The target is a molybdopterin-dependent oxidoreductase-like protein from Bacteroidota.

Target sequence: MKYLILFVVLSYSHVVIAQHDVKPTDYFLIEGKVKKPFTFKLEDASAYNSITFDSIVVYNHLVVRKSVLKDVKGILLKDLITKTSFDIIDPKPLSEYYITCIASDGYKVVFSWNEIFNSAIGKQLIVITEANGEKAISSAQRIAIISAADIATGRRYVHGLQKIIIGRVQ

Starting minibinder: MFNEADKKLLKEILKIAAEAAAAADGNEEQMLSLMPIQAFEAAKELGVPDETYEEVLREVLRERGVSEEEIEKEMNDDDYQ

Co-folded model of the target and the binder:
Amino acid sequence: MKYLILFVVLSYSHVVIAQHDVKPTDYFLIEGKVKKPFTFKLEDASAYNSITFDSIVVYNHLVVRKSVLKDVKGILLKDLITKTSFDIIDPKPLSEYYITCIASDGYKVVFSWNEIFNSAIGKQLIVITEANGEKAISSAQRIAIISAADIATGRRYVHGLQKIIIGRVQ
Amino acid sequence: MFNEADKKLLKEILKIAAEAAAAADGNEEQMLSLMPIQAFEAAKELGVPDETYEEVLREVLRERGVSEEEIEKEMNDDDYQ
Repeated sequence: MKYLILFVVLSYSHVVIAQHDVKPTDYFLIEGKVKKPFTFKLEDASAYNSITFDSIVVYNHLVVRKSVLKDVKGILLKDLITKTSFDIIDPKPLSEYYITCIASDGYKVVFSWNEIFNSAIGKQLIVITEANGEKAISSAQRIAIISAADIATGRRYVHGLQKIIIGRVQ
Repeated sequence: MFNEADKKLLKEILKIAAEAAAAADGNEEQMLSLMPIQAFEAAKELGVPDETYEEVLREVLRERGVSEEEIEKEMNDDDYQ
């Protein structure tokens, strides 16, 4: 009995370390240099168009294969960002805009407006709604985003997304 | 079909990418960040199995003086937060 309890504690400790203390999220807020902030709630995911991937391979920064997401469905992040309307009059400043995605534990990744709206990357940048036979709303991870067109996809695979801040280079 | 010639070619590609990424000052952080990305297309075209890619990558990093502790840390990092 003692070593069964000790084994469970040690196994739990390893799982916690591997997860990096990321708290799952059920919604995230898009705000910053926008006309209107927007909150995406995962419970509303079915109201959005989604795209599909047969698979997305998760590579780390050394391009070492860490996992494969199978039968992926997701909402294009650009479709959520457009709900906020950027705070500009002249389209030229859009090339100076950046989008910071912030996880519940403070992990941050950055995209440019051009990556999201004016490149092939934005066509494959999703909020995951289903993967590996599991709907995101029913999963332990819940909200996550991934940029499937990246080489080292793990660098911008963000779990527990809590906030998106839209800014402009000064 | 994977063979020893393909493994040697992969190793040479990774060595060239490591040298280019490290630059003249031997910058380890830059090498670890850029080397694999710079070699990605060529490495994938060879079609080597994942374990062979990882074996050759470890060999190249060792030859560049990266410690076994750092190699293991970097190889096991999932990157996603």

All structures and changes in binding described here were computed, not measured.

## P36K/D79S

P36K/D79S ranked far lower than the starting design. The binder's P36, in helix 2, had rested against the target's L62 and V63, while its D79, in the tail, had hydrogen-bonded to the target's H61. The mutant could not be placed reliably, and either mutation could have been responsible.

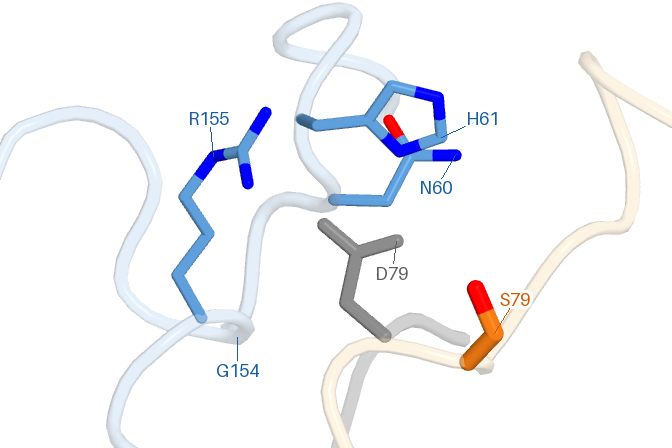
D79S overlaid on the earlier pose near the target's N60, H61, G154 and R155, with the old side chain gray, the new one orange and target residues blue. These views use one predicted model apiece and draw its polar contacts as dashes; the text goes by what most predictions agree on, which may be fewer bonds.

## Y53I/D77E

With Y53I/D77E, the modelled interface deteriorated sharply, leaving no dependable pose. In helix 3, Y53 had hydrogen-bonded to the backbone of the target's L62 and packed against V63 and V64. Isoleucine lacks both the ring and the hydroxyl. The tail mutation also lengthened a side chain lying against the target's H61.

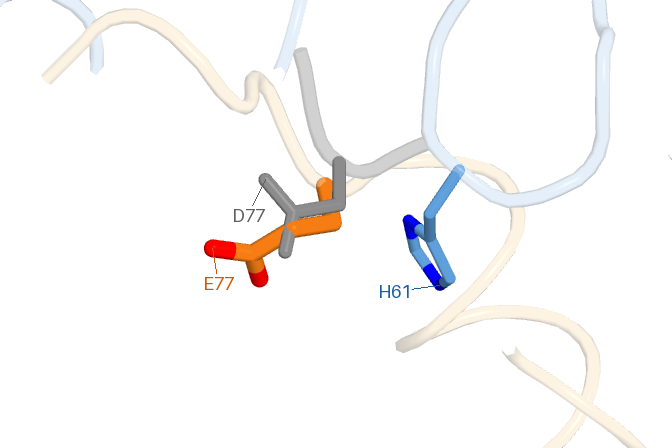
D77E overlaid on the earlier pose beside the target's H61.

## E74K/Q81Y

E74K/Q81Y was predicted to impair binding. In helix 4, E74 had hydrogen-bonded to the target's N60 and H61, whereas lysine only grazed N60 and L62. The terminal tyrosine gave up glutamine's packing against the target's V22, Y107 and H159 and just brushed H20. New contacts elsewhere apparently did not compensate.

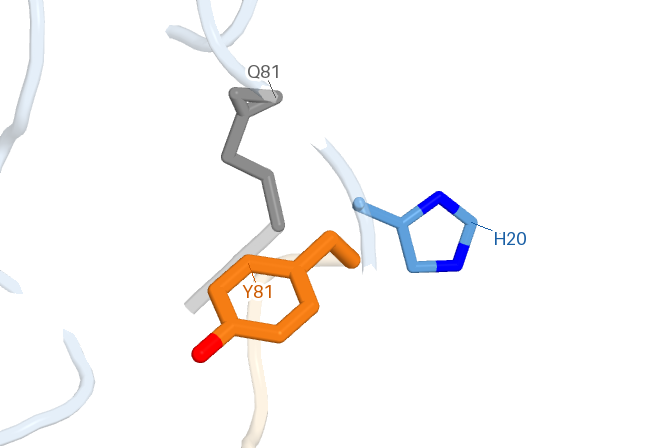
Q81Y near the target's H20, with the old binder overlaid on the new pose.

## I37Q/E74Y

The I37Q/E74Y mutant ranked worse, and its placement was uncertain. It put a polar side chain where helix 2 met the target's I151, and a bulky ring where glutamate had bonded to the target's H61.

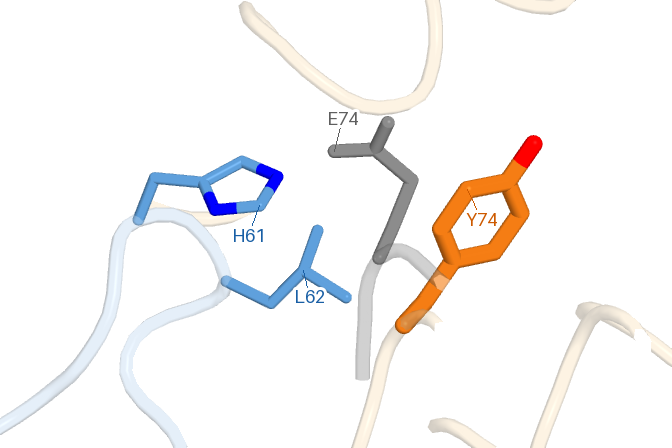
E74Y beside the target's H61 and L62.

## V56Q/E74K

V56Q/E74K was expected to hurt and yielded no convincing pose. The binder's V56 had no consistent contact with the target, though glutamine there might disturb the binder's own packing. Lysine at 74 had now appeared in two lower-ranked mutants, suggesting it was a poor partner for the target's H61.

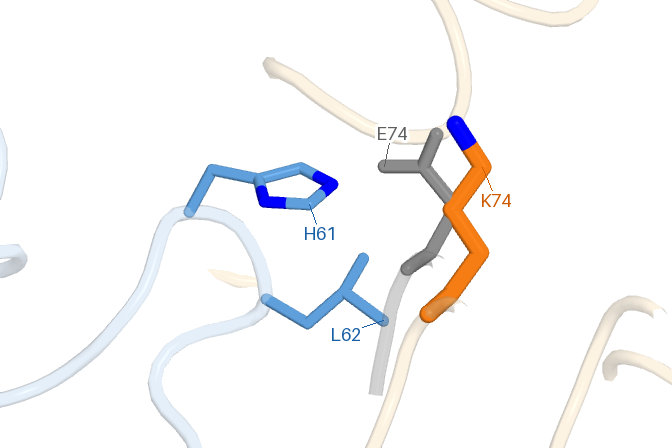
E74K beside the target's H61 and L62.

## S33G/L57Q

S33G/L57Q ranked much lower, with no trustworthy binding geometry. S33 had only skimmed the target's H61 and R155, but glycine can destabilize a helix. L57, in helix 3, had packed against the target's L62, a hydrophobic pairing that glutamine would probably weaken.

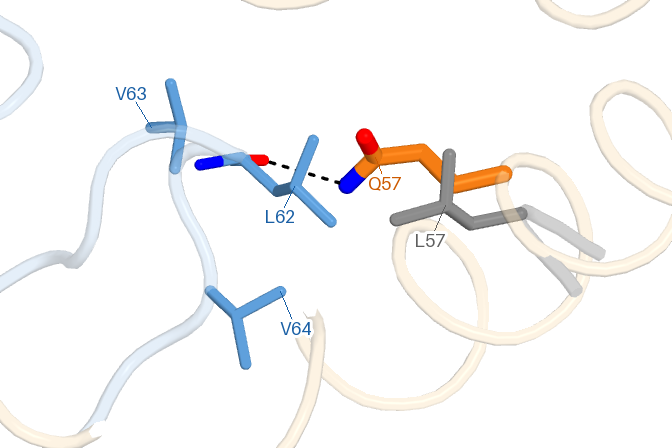
L57Q near the target's L62, V63 and V64.

## Y53W/M75W

Y53W/M75W was predicted to impair binding severely, and the pose was unresolved. The binder's Y53 and M75 had both lain along the target's L62–V64 stretch, with the backbone of M75 also bonding to N60 and K66. Two tryptophans may have been too bulky for this shared surface.

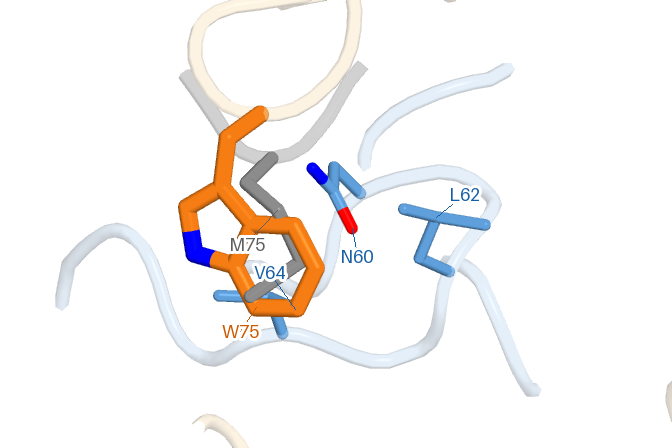
M75W overlaid on the earlier pose near the target's N60, L62 and V64.

## I37Q/D77R

I37Q/D77R left the ranking essentially unchanged and was not kept. Glutamine still packed against the target's I151. Arginine preserved both the backbone hydrogen bond to the target's N60 and the packing on H61. Since a backbone bond needs no particular side chain, this may explain why a charge reversal was tolerated.

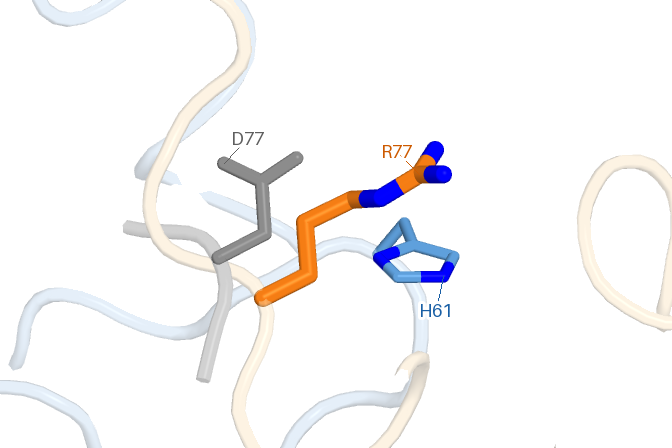
D77R beside the target's H61.

## Y53L/D79E

The modelled interface deteriorated badly with Y53L/D79E, and no clear pose emerged. Leucine removed the hydroxyl available to bond with the backbone of the target's L62. Glutamate kept the charge at 79 but extended its reach, perhaps too far for the close fit against the target's N60, H61 and G154.

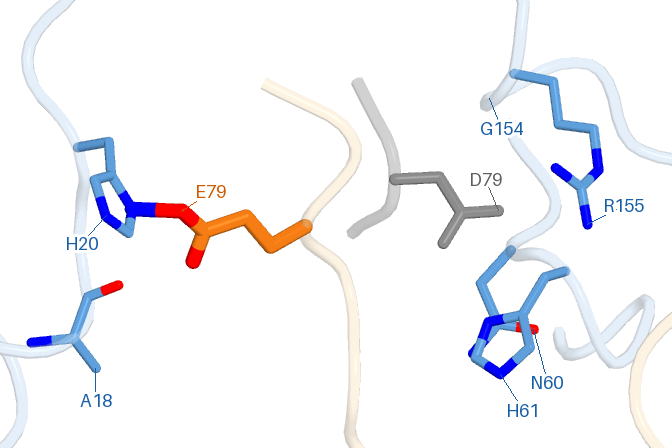
D79E among the target's A18, H20, N60, H61, G154 and R155.

## I37Q/F40V

I37Q/F40V ranked lower and could not be positioned with confidence. F40, in helix 2, had spanned the target's V63 and I151, a reach valine lacks. Because I37Q had been tolerated alongside D77R, the lost ring was the likelier cause.

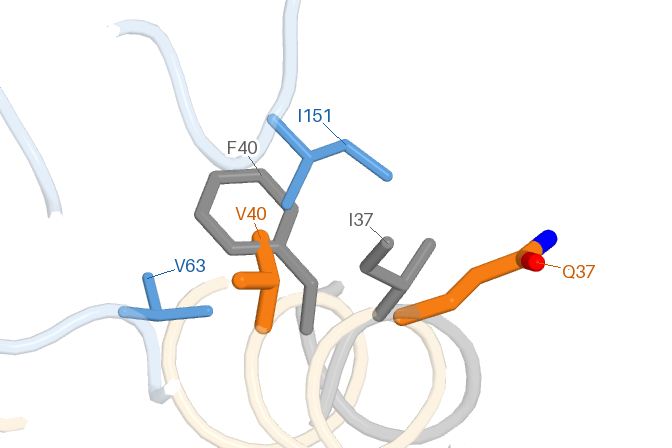
I37Q and F40V near the target's V63 and I151.

## D50Q/Y80Q

D50Q/Y80Q was predicted to improve binding and became the parent sequence. In helix 3, glutamine traded aspartate's salt bridge with the target's R65 for a hydrogen bond to the backbone of V63, while still packing on R65. Its amide can donate to a backbone carbonyl, which a carboxylate cannot. The binder's E54 also gained a bond to the backbone of R65.

In the tail, Y80 had packed against the target's Y157 and H159 and made a backbone bond to G154, yet Q80 only grazed H159. The contacts therefore pointed toward helix 3, although neither mutation was tested alone.

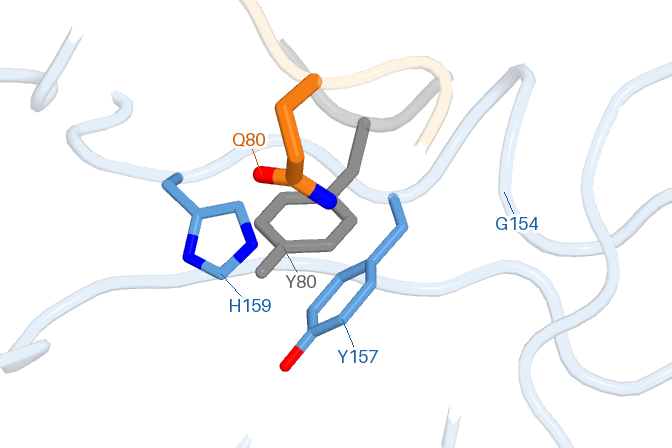
Y80Q near the target's G154, Y157 and H159.

## E74H/N76Q

E74H/N76Q ranked higher still, and both mutations joined the parent sequence. Histidine kept the hydrogen bonds to the target's N60 and H61 and packed against L62, plausibly because its compact ring offers both polar atoms and a flat face. Next to it in helix 4, N76 had hardly reached the target's K66, whereas Q76 bonded to it through its own backbone. The tail adjusted too, with D79 bonding to the backbone of the target's R155 and Q80 settling against V22.

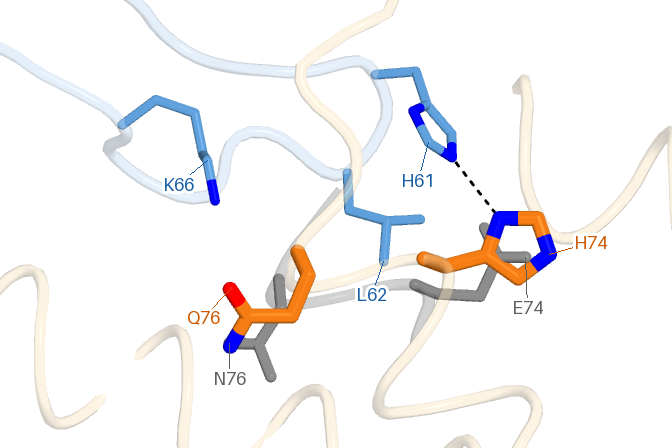
E74H and N76Q near the target's H61, L62 and K66.

## S33I/E54P

S33I/E54P was expected to hurt considerably, and no reliable pose remained. S33 was peripheral, but E54 had packed against the target's V64 and bonded to the backbone of R65. Proline cannot supply that side-chain bond and probably distorted helix 3.

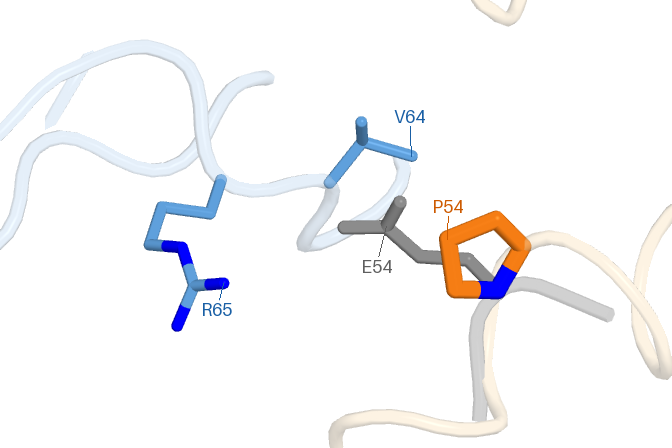
E54P overlaid on the earlier pose near the target's V64 and R65.

## L32I/Q80Y

L32I/Q80Y ranked below the parent sequence. Position 32 made only glancing contact with the target's H61 and L62 either way. The parent's Q80, however, packed against the target's V22, Y107 and H159 and hydrogen-bonded to D105 and the backbone of H159. Tyrosine packed on V58, Y157 and H159 without those bonds, suggesting that the amide was useful here.

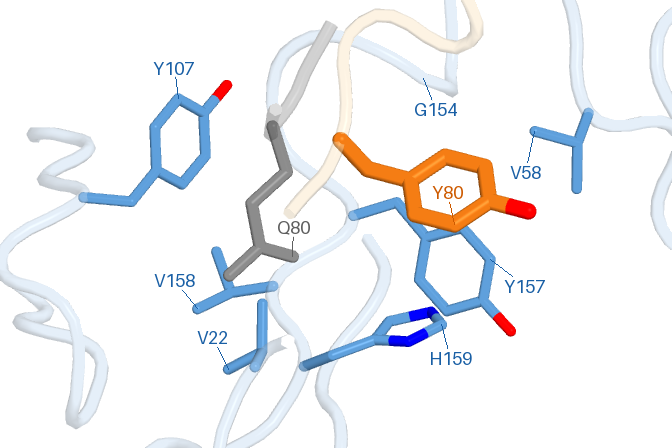
Q80Y among the target's V22, V58, Y107, G154, Y157, V158 and H159.

## F40M/H74Y

With F40M/H74Y, the modelled interface deteriorated. Methionine kept contact with the target's V63 but lost I151. Tyrosine retained the backbone bond to the target's N60 and the packing on L62, but dropped the hydrogen bond to H61. A ring alone seemed insufficient at 74, though either loss could have mattered.

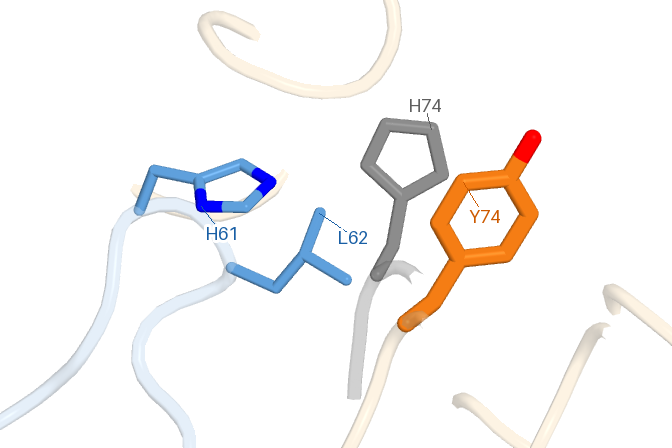
H74Y beside the target's H61 and L62.

## K44E/Q50E

K44E/Q50E ranked far worse. K44 had only brushed the target's Y59, and its replacement made no lasting contact. E50 formed a salt bridge with the target's R65 but gave up the packing on Y59 and the bond to the backbone of V63. Meanwhile, the binder's E51 lost its salt bridge to R65, and E54 its bond to that residue's backbone. An acid at 50 again appeared less suitable than an amide.

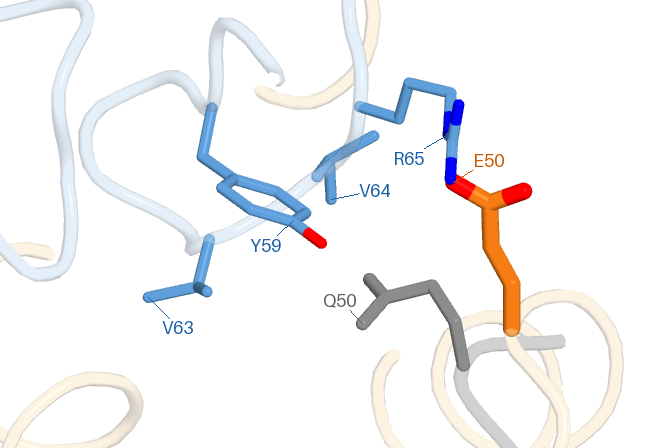
Q50E near the target's Y59, V63, V64 and R65.

## H74E/M75I

H74E/M75I was predicted to impair binding greatly. Both new residues kept their predecessors' contacts, 74 with the target's N60, H61 and L62, and 75 with N60, L62, V64 and K66. The contacts thus did not explain the drop. Isoleucine's branching may suit helix 4 less well, but the return to glutamate could also have contributed.

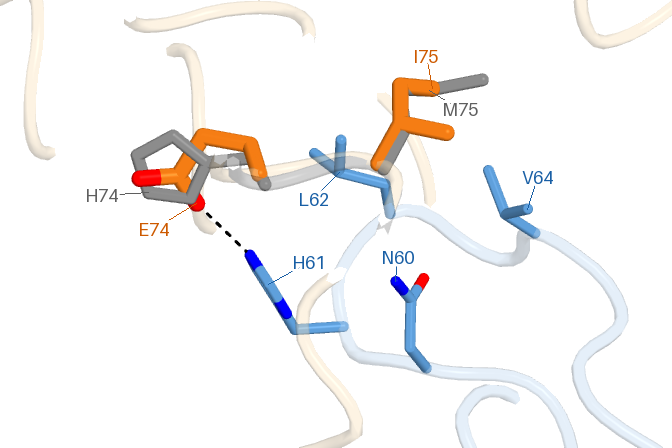
M75I and H74E near the target's N60, H61, L62 and V64.

## L57Q/Q80L

L57Q/Q80L ranked much lower, and the binder shifted on the target. Q57 exchanged packing on the target's L62 for a bond to its backbone. L80 left the site around the target's D105 and H159 for N60, H61 and G154. The binder's Q81 took over some of the vacated contacts, but H74 lost its bond to the target's H61 and D78 its salt bridge with K66.

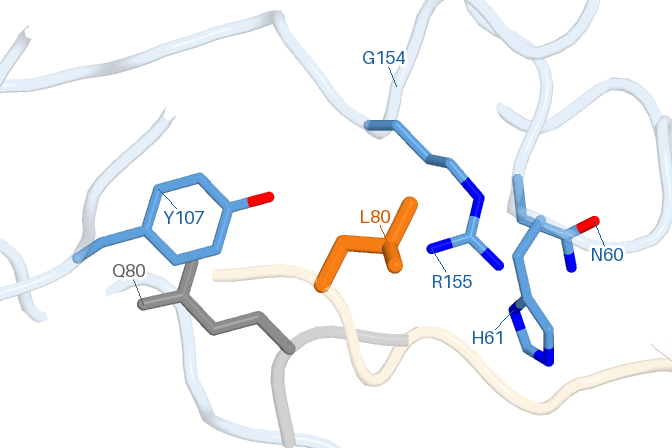
Q80L near the target's N60, H61, Y107, G154 and R155, with the old binder overlaid on the new pose.

## The final design

The best design carried D50Q/E74H/N76Q/Y80Q. It ranked far higher than the start and had a confidently modelled interface.

Final sequence: MFNEADKKLLKEILKIAAEAAAAADGNEEQMLSLMPIQAFEAAKELGVPQETYEEVLREVLRERGVSEEEIEKHMQDDDQQ

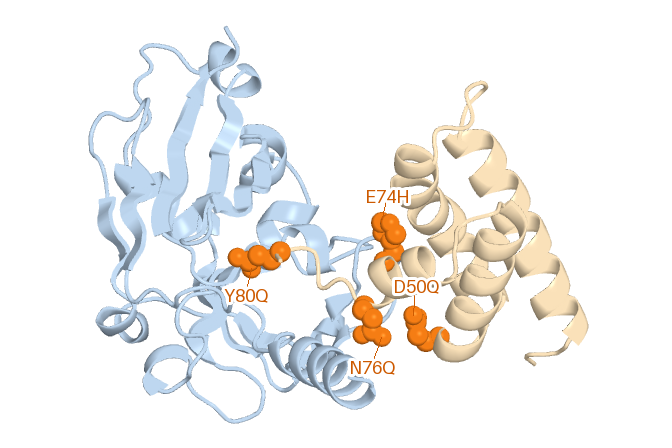
The final complex, with the target pale blue, the binder pale orange and the side chains that differ from the start as orange spheres.

## What the target wants

The predictions favor a binder that covers the target's N60–K66 stretch, pairing hydrophobic packing with hydrogen bonds to its backbone. Because mutations came in pairs, the preferences at individual positions are inferences.

The target's L62, V63 and V64 were best served by the binder's P36, F40, Y53, L57 and M75, with F40 also reaching the target's I151. Near the target's R65, the favored arrangement was a neutral amide at binder position 50, leaving E51 to form the salt bridge and E54 to bond to the backbone. At 74, histidine combined a hydrogen bond to the target's H61 with packing on L62.

The binder's backbone at 74–77 bonded to the target's N60 and K66, and position 77 tolerated arginine. In the tail, the predictions favor D78 beside the target's K66, a short aspartate at 79 against H61, and glutamine at 80 reaching D105 and H159.

They argue against replacing Y53 or D79, removing the ring at 40, making 57 polar, or putting proline at 54. Also disfavored were acids at 50, lysine or tyrosine at 74, tryptophan or isoleucine at 75, and leucine or tyrosine at 80.